Design review of a nanobody against a bacterial DUF4258 domain-containing protein

Target sequence: MPYVLTAHAADAMEKRNIRREWLESVLVAPGRKSPDLVDSSLEHWLRIIPEHDNRVLRVIVNIQANPLRVVTLYFDRTVRGQL

Starting nanobody, numbered sequentially along the chain: EVQLLESGGGLVQAGDSLRLSCAASGRTSSIKLMGWFRQAPGKEREFVAAIRWRGGSTYYADSVKGRFTISRDNAKNTVYLQMNSLKPEDTAIYYCAAALFPPSNIDEFDDAVDYWGQGTQVTVSS

Backbone model:
């Protein structure tokens, strides 16, 4: 699946030590997708990352962009065990 | 490309009030959520309060509800934390925080912070 990173998302990956293979696993096979409650162009794609202590990676994407645009991402502690 | 500058910290006595300010500068038009966290010596950083930029919804940690009020001045890109009835337990470094892509669930704010201020010390003596 083709995608681009915003400058912000690339910076977030570096400062949060998120590996590209983790991001790409979410984009290929998200365990959950939900719309952003405020911005209808955005969705939240979530996946458990077994290689990182089963933490949940939340990826926020602009689904109206072509190619898909990753706008930010972080490990979300509040949904741990809920996927 | 966003800088957050806190001010208003200091030394006060229990029962006193303080007002913290956090001025945002740089590319501030993208900020959607601002708020405050605090860290006491030997403790983990904890959420205090937040305000959404649009709509103005506010959120508070249980430990500060009824005593602290968060507000904003959109013209100055500034948020305020009015802290009343201060207790020694409120002693901490208070950090301003901002998110460009805030979570719908405020409990996620800590994980979604994009910019942190340098912190301002609040000390409440008994």
């Amino acid at each position: 699946m083709p995608y681009v990173l915003t400058a912000h998302a690339a910076d977030a990956m570096e400062k949060r030590n998120i590996r590209r293979e983790w991001l790409e696993s979410v984009l290929v096979a998200p365990g959950r997708k939900s719309p952003d409650l405020v911005d209808s162009s955005l969705e939240h794609w979530l996946r458990i990352i077994p290689e990182h202590d089963n933490r949940v990676l939340r990826v926020i994407v602009n689904i109206q962009a072509n190619p898909l645009r990753v706008v930010t991402l972080y490990f979300d502690r509040t949904v741990r065990g809920q996927l | 490309e966003v800088q957050l500058l806190e001010s208003g910290g200091g030394l006060v006595q229990a029962g006193d009030s303080l007002r913290l300010s956090c001025a945002a500068s740089g590319r501030t038009s993208s900020i959607k959520l601002m708020g405050w966290f605090r860290q006491a010596p030997g403790k983990e950083r904890e959420f205090v309060a937040a305000i959404r930029w649009r709509g103005g919804s506010t959120y508070y940690a249980d430990s500060v509800k009824g005593r602290f009020t968060i507000s904003r001045d959109n013209a100055k890109n500034t948020v305020y934390l009015q802290m009343n009835s201060l207790k020694p337990e409120d002693t901490a470094i208070y950090y301003c925080a901002a998110a460009l892509f805030p979570p719908s669930n405020i409990d996620e704010f800590d994980d979604a912070v994009d910019y942190w201020g340098q912190g301002t010390q609040v000390t409440v003596s008994s």

All structures and all effects on binding described here came from computational prediction, and none was measured in a laboratory.

The first variant, A112Q in the nanobody's CDR3 loop, ranked worse than the starting design, which served as the baseline. Glutamine put a longer, polar side chain in place of a methyl group. Neither design could be placed on the target with confidence, so no contact could account for the drop.

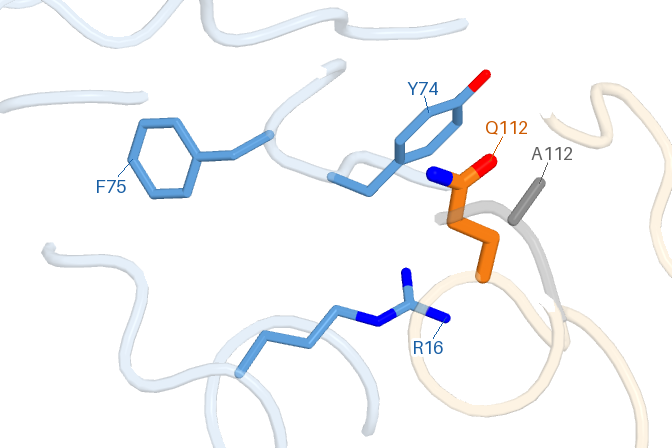
A112Q is shown with target Arg16, Tyr74 and Phe75, with the old side chain in gray, the new one in orange and target residues in blue. Dashes in these pictures mark polar contacts in a single prediction; the discussion ignores those that don't recur across predictions.

D110Y, also in CDR3, left the ranking about where it was. Trading a negative charge for an aromatic ring did not settle how the nanobody sat on the target, and the substitution was not kept.

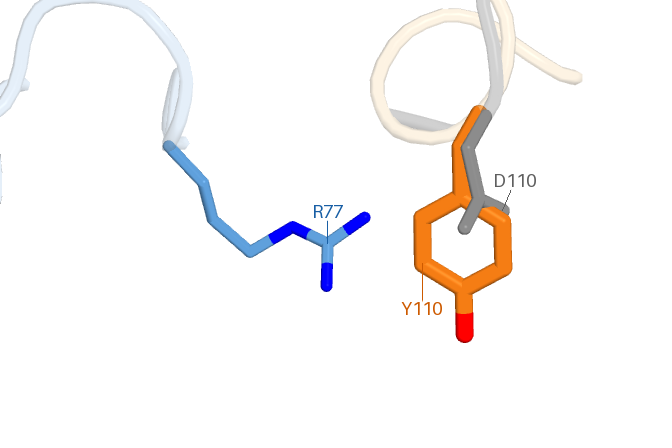
D110Y is shown with target Arg77.

With N105L, the modelled interaction got weaker. Leucine is close to asparagine in size but cannot form side-chain hydrogen bonds. With the binding mode uncertain before and after, it was unclear whether that mattered.

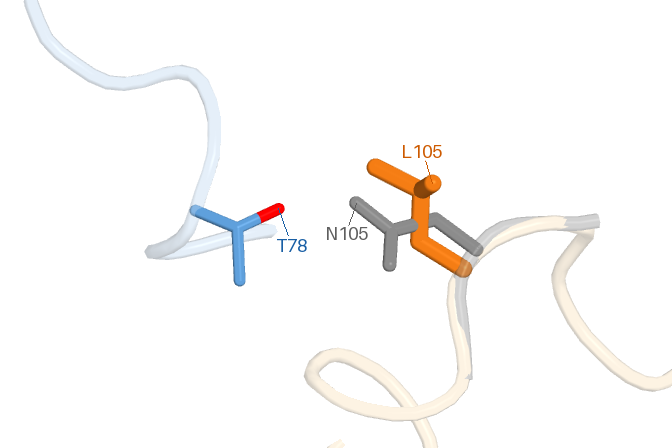
N105L is shown with target Thr78.

L100N made the opposite exchange, from hydrophobic to polar, earlier in the same loop, and ranked level with the baseline. Neither residue gave a dependable arrangement to interpret, and Leu100 stayed.

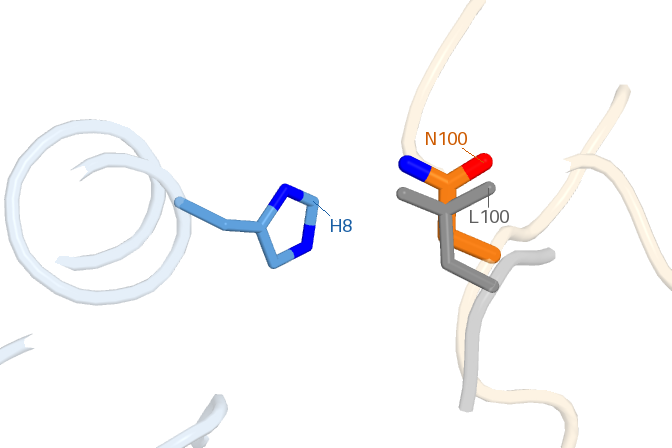
L100N is shown with target His8.

D114T ranked worse. It replaced a carboxylate near the end of CDR3 with a neutral, branched side chain. The loss suggested that aspartate was useful here, although the models were too uncertain to identify a partner for it.

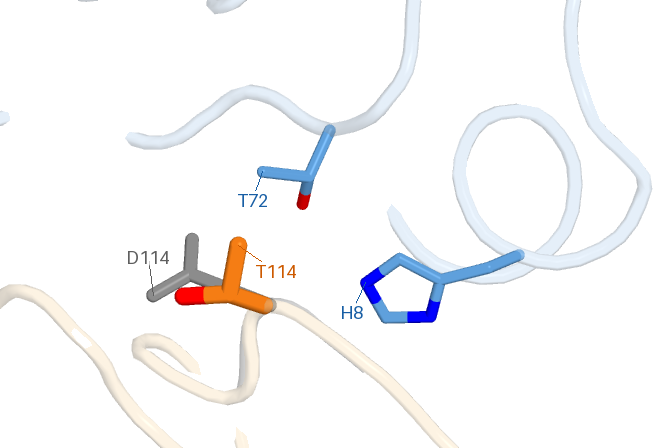
D114T is shown with target His8 and Thr72, with the old binder laid onto the new pose.

The F101Y variant made no appreciable difference. It kept the aromatic ring in CDR3 and added a hydroxyl, but the nanobody's position remained unresolved, and Phe101 was retained.

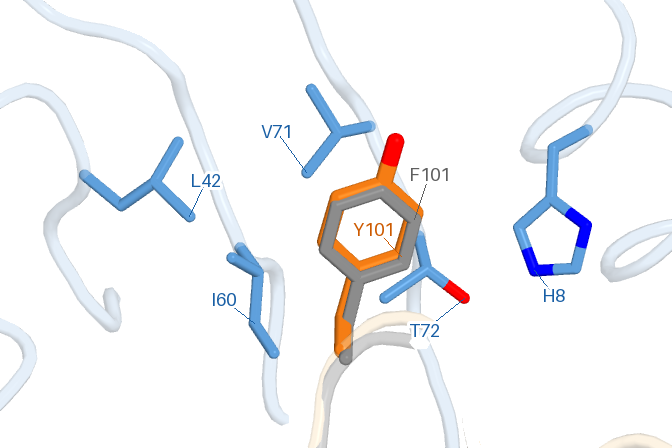
F101Y is shown with target His8, Leu42, Ile60, Val71 and Thr72.

D114E weakened the modelled interaction. Glutamate preserves the charge and extends it by a methylene group, so charge alone seemed insufficient at this position. Aspartate's shorter reach may have mattered, though there was still no reliable complex in which to check.

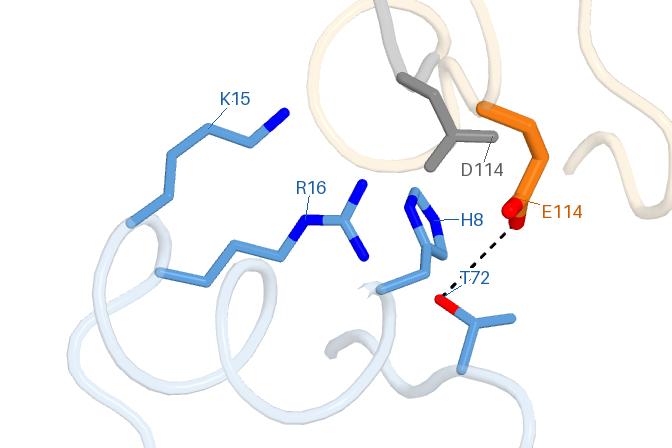
D114E is shown with target His8, Lys15, Arg16 and Thr72.

D111K also ranked below the baseline. It reversed a charge in an acidic stretch of CDR3 and lengthened the side chain. Neither model was trustworthy enough to tie the result to a contact, and the starting design remained the baseline.

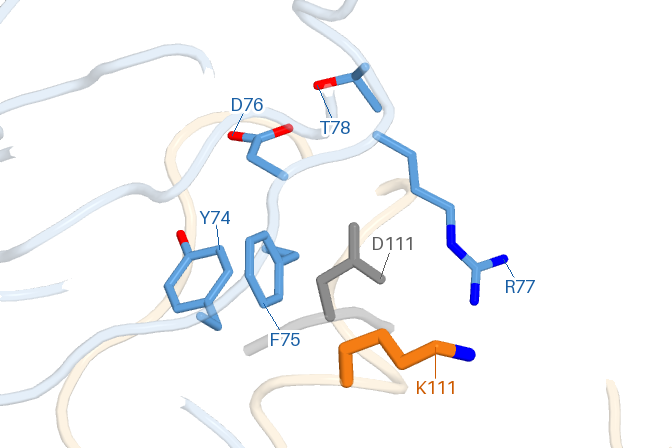
D111K is shown with target Tyr74, Phe75, Asp76, Arg77 and Thr78.

V113A ranked better and became the new baseline. Where the valine design had no settled position, this variant docked convincingly, with the backbone of nanobody Ala113 hydrogen bonded to Arg16 on a target helix. Because the contact came from the backbone, the benefit was probably indirect: removing valine's branched bulk may have let the loop adopt a shape that suited the target.

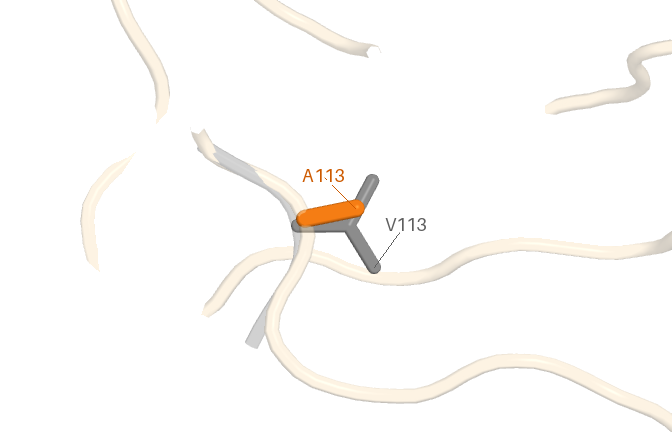
V113A is shown alone, as no target residue is close enough to be drawn.

On this new baseline, S104K produced no real change in rank. Serine rested against Leu37 in a target loop, and lysine did the same. The longer, charged side chain found no additional partner and was not adopted.

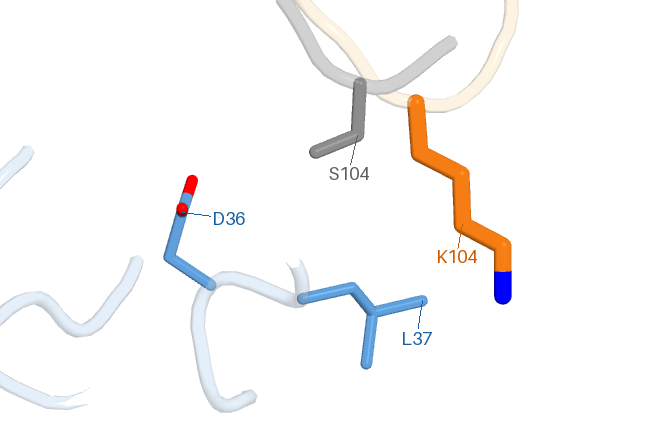
S104K is shown with target Asp36 and Leu37.

The modelled interaction got weaker with D111N. Nanobody Asp111 had lain against target Tyr74, Phe75 and Arg77, forming a salt bridge with Arg77 and a hydrogen bond to its backbone. With asparagine, the docking became uncertain again. Since asparagine keeps nearly the same shape, the negative charge was the likely requirement, even with the like charge of target Asp76 nearby. That would also fit the earlier result with lysine.

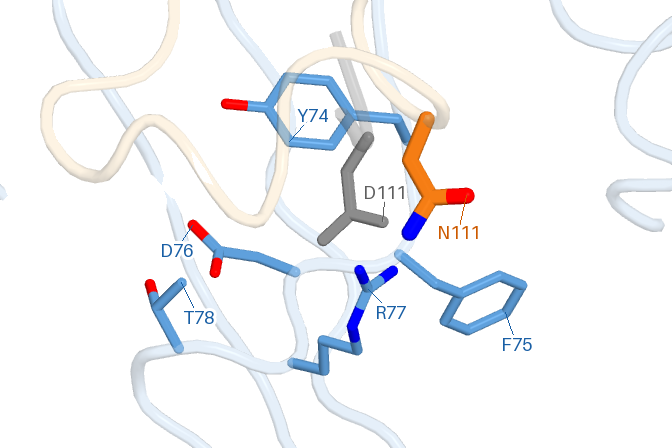
D111N is shown with target Tyr74, Phe75, Asp76, Arg77 and Thr78.

D114Y ranked far worse. In the baseline, nanobody Asp114 engaged the helical part of the target: it touched and hydrogen bonded to His8, made a backbone hydrogen bond with Lys15 and formed a salt bridge with Arg16. The tyrosine variant had no credible placement. A large neutral ring could not supply the salt bridge and probably did not fit a site where even glutamate had fared poorly.

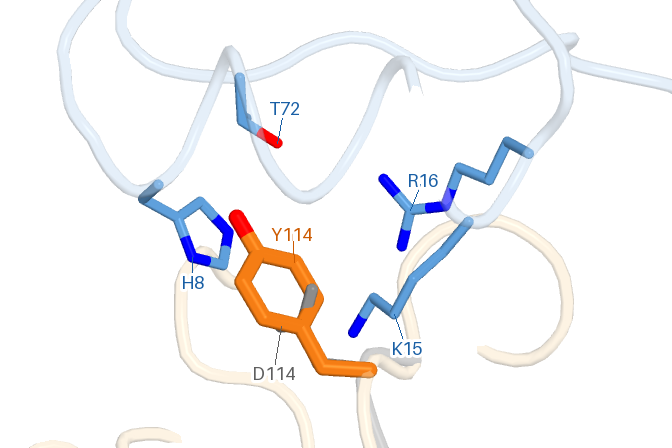
D114Y is shown with target His8, Lys15, Arg16 and Thr72, with the variant laid onto the earlier design's pose.

For E108Q, the ranking was essentially unchanged. Nanobody Glu108 had formed a salt bridge with Arg58 and a hydrogen bond with Tyr74, both on target strands, while lying against Asp76 and Thr78. Glutamine lost the salt bridge and that hydrogen bond but kept the packing, and it replaced the like-charge approach to Asp76 with a hydrogen bond. The gains and losses plausibly cancelled, and Glu108 stayed.

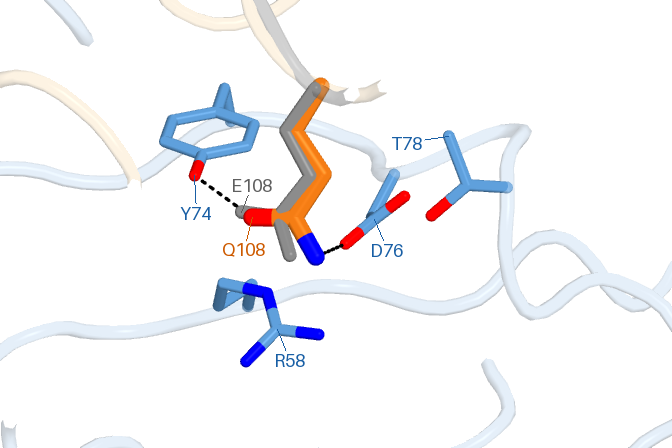
E108Q is shown with target Arg58, Tyr74, Asp76 and Thr78.

A112S likewise ranked on a par with the baseline and was not carried forward. Alanine and serine both sat against target Tyr74, and the hydroxyl added no new contact. Given the earlier drop with glutamine, this position appeared to prefer a small residue.

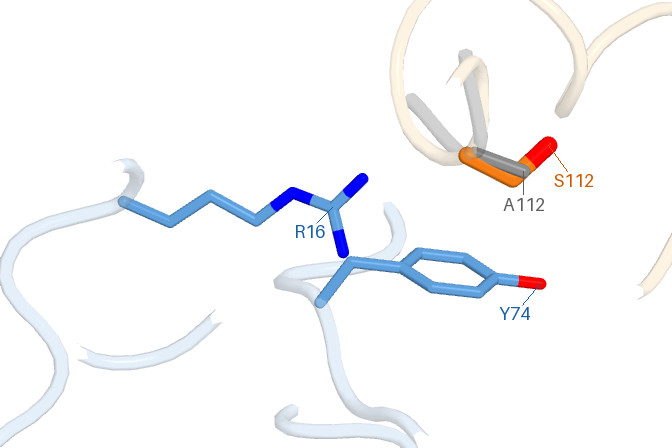
A112S is shown with target Arg16 and Tyr74.

D111T made the modelled interaction much weaker. The aspartate's salt bridge and hydrogen bond to target Arg77, and its packing around Tyr74 and Phe75, gave way to a complex that could not be reliably placed. Like asparagine and lysine, threonine lacks the negative charge. Its branched shape may explain why it cost more than asparagine.

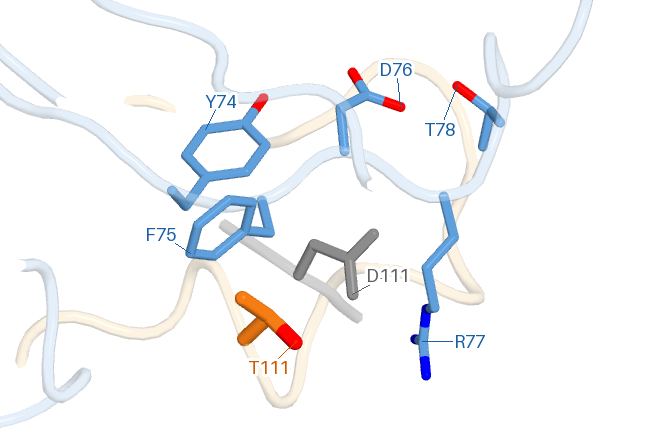
D111T is shown with target Tyr74, Phe75, Asp76, Arg77 and Thr78.

S104N ranked far better and joined V113A in the baseline. Serine had only leaned on target Leu37, whereas asparagine kept that contact and added hydrogen bonds to the backbone of target Pro35 and Leu37. Its amide apparently had the reach and geometry to meet the exposed main chain where a strand runs into a loop. Neither the shorter serine nor the long, flexible lysine had made these bonds.

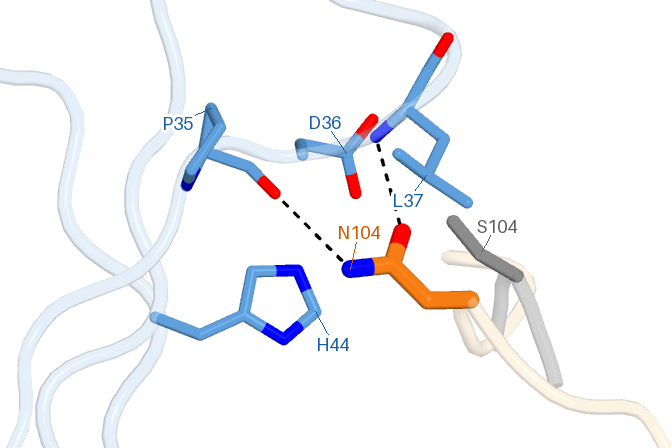
S104N is shown with target Pro35, Asp36, Leu37 and His44.

Against that baseline, E108L ranked far worse. Leucine still lay against target Asp76 and Thr78, but the salt bridge to Arg58 and the hydrogen bond to Tyr74 were gone. Glutamine had given up the same bonds on the previous baseline without penalty, while finding a new partner in Asp76. The likely problem was therefore a hydrophobic side chain among polar groups that it could not satisfy.

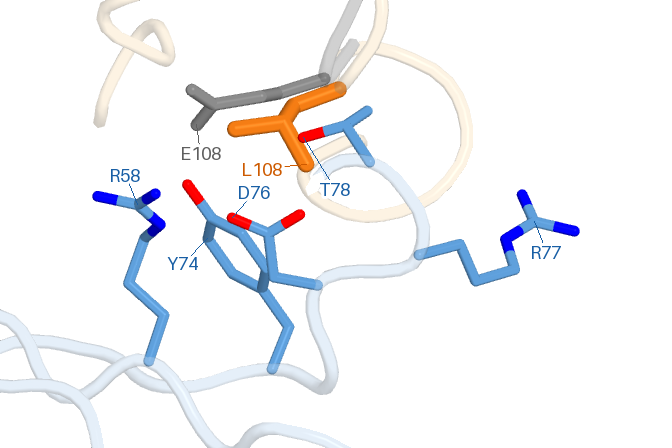
E108L is shown with target Arg58, Tyr74, Asp76, Arg77 and Thr78.

A much weaker modelled interaction followed D114W. The aspartate had hydrogen bonded to target His8, rested against it and paired with Arg16, while the tryptophan variant had no well-defined binding mode. Together with threonine, glutamate and tyrosine, this suggested that the site needed both a negative charge and a short side chain.

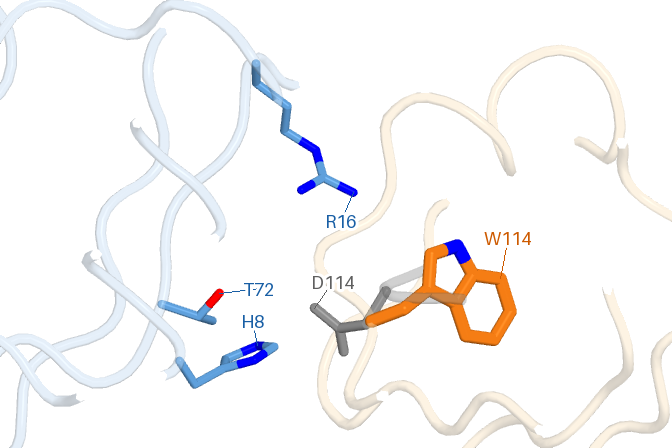
D114W is shown with target His8, Arg16 and Thr72.

P102T ranked better and was kept. Proline and threonine each only grazed target Asp36, so the residue's own contacts did not explain the gain. The change appeared in the neighboring nanobody residue, Phe101, which left target His8, Leu42 and Val71 and came to rest against His44, Ile60 and Tyr74. Removing proline's backbone constraint may have let the ring find a better seat on the target's strands.

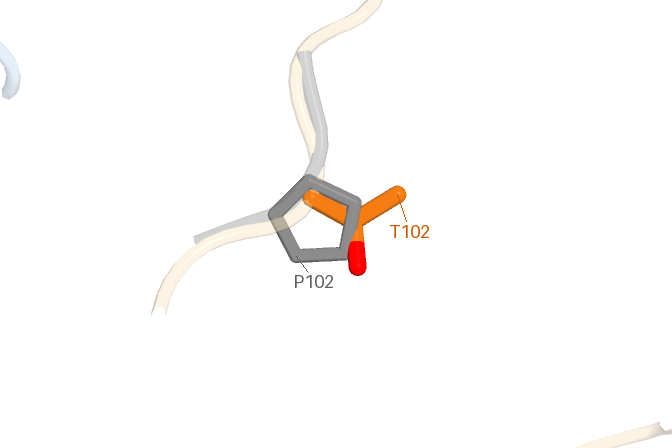
P102T is shown alone, as no target residue is close enough to be drawn.

The best design overall combined V113A, S104N and P102T. It ranked far better than the starting nanobody and had a confidently predicted interface.

Final sequence: EVQLLESGGGLVQAGDSLRLSCAASGRTSSIKLMGWFRQAPGKEREFVAAIRWRGGSTYYADSVKGRFTISRDNAKNTVYLQMNSLKPEDTAIYYCAAALFTPNNIDEFDDAADYWGQGTQVTVSS

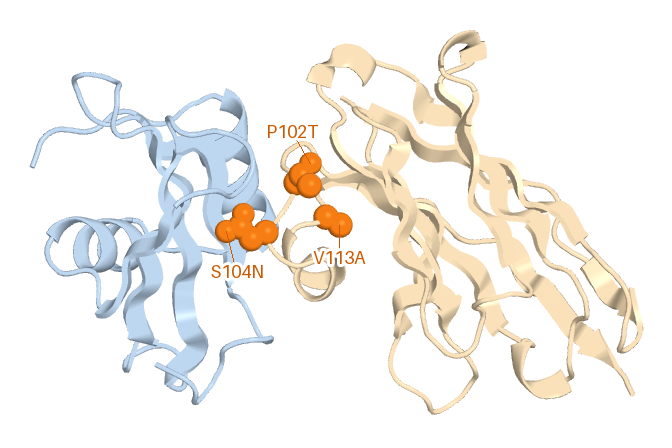
The whole final complex is shown with the target in pale blue, the binder in pale orange and the side chains that differ from the start as orange spheres.

The predictions favored a binder that met this target almost entirely through CDR3, with short acidic side chains facing its arginines. Nanobody Asp111 paired with target Arg77, and nanobody Asp114 engaged Arg16 and His8. Every replacement tried at either position ranked worse, including the conservative D111N and D114E. Nanobody position 108 needed a side chain able to hydrogen bond, either glutamate reaching target Arg58 and Tyr74 or glutamine reaching Asp76. Nanobody Asp110 also paired with Arg77 in the final model, but it was only varied before the docking had settled, so its importance remained uncertain.

Elsewhere, the models favored asparagine at nanobody position 104 to bond with the backbone of target Pro35 and Leu37, and small residues at 112 and 113, where the nanobody's backbone met target Arg16. Threonine was preferred over proline at 102, with the neighboring Phe101 ring lying on target His44, Ile60, Thr72 and Tyr74. The changes the predictions argued against were removing the negative charge at 111, replacing aspartate at 114 (especially with a bulky aromatic) and putting a hydrophobic residue at 108. On the weaker evidence of poorly placed models, they also disfavored glutamine at 112 and leucine at 105.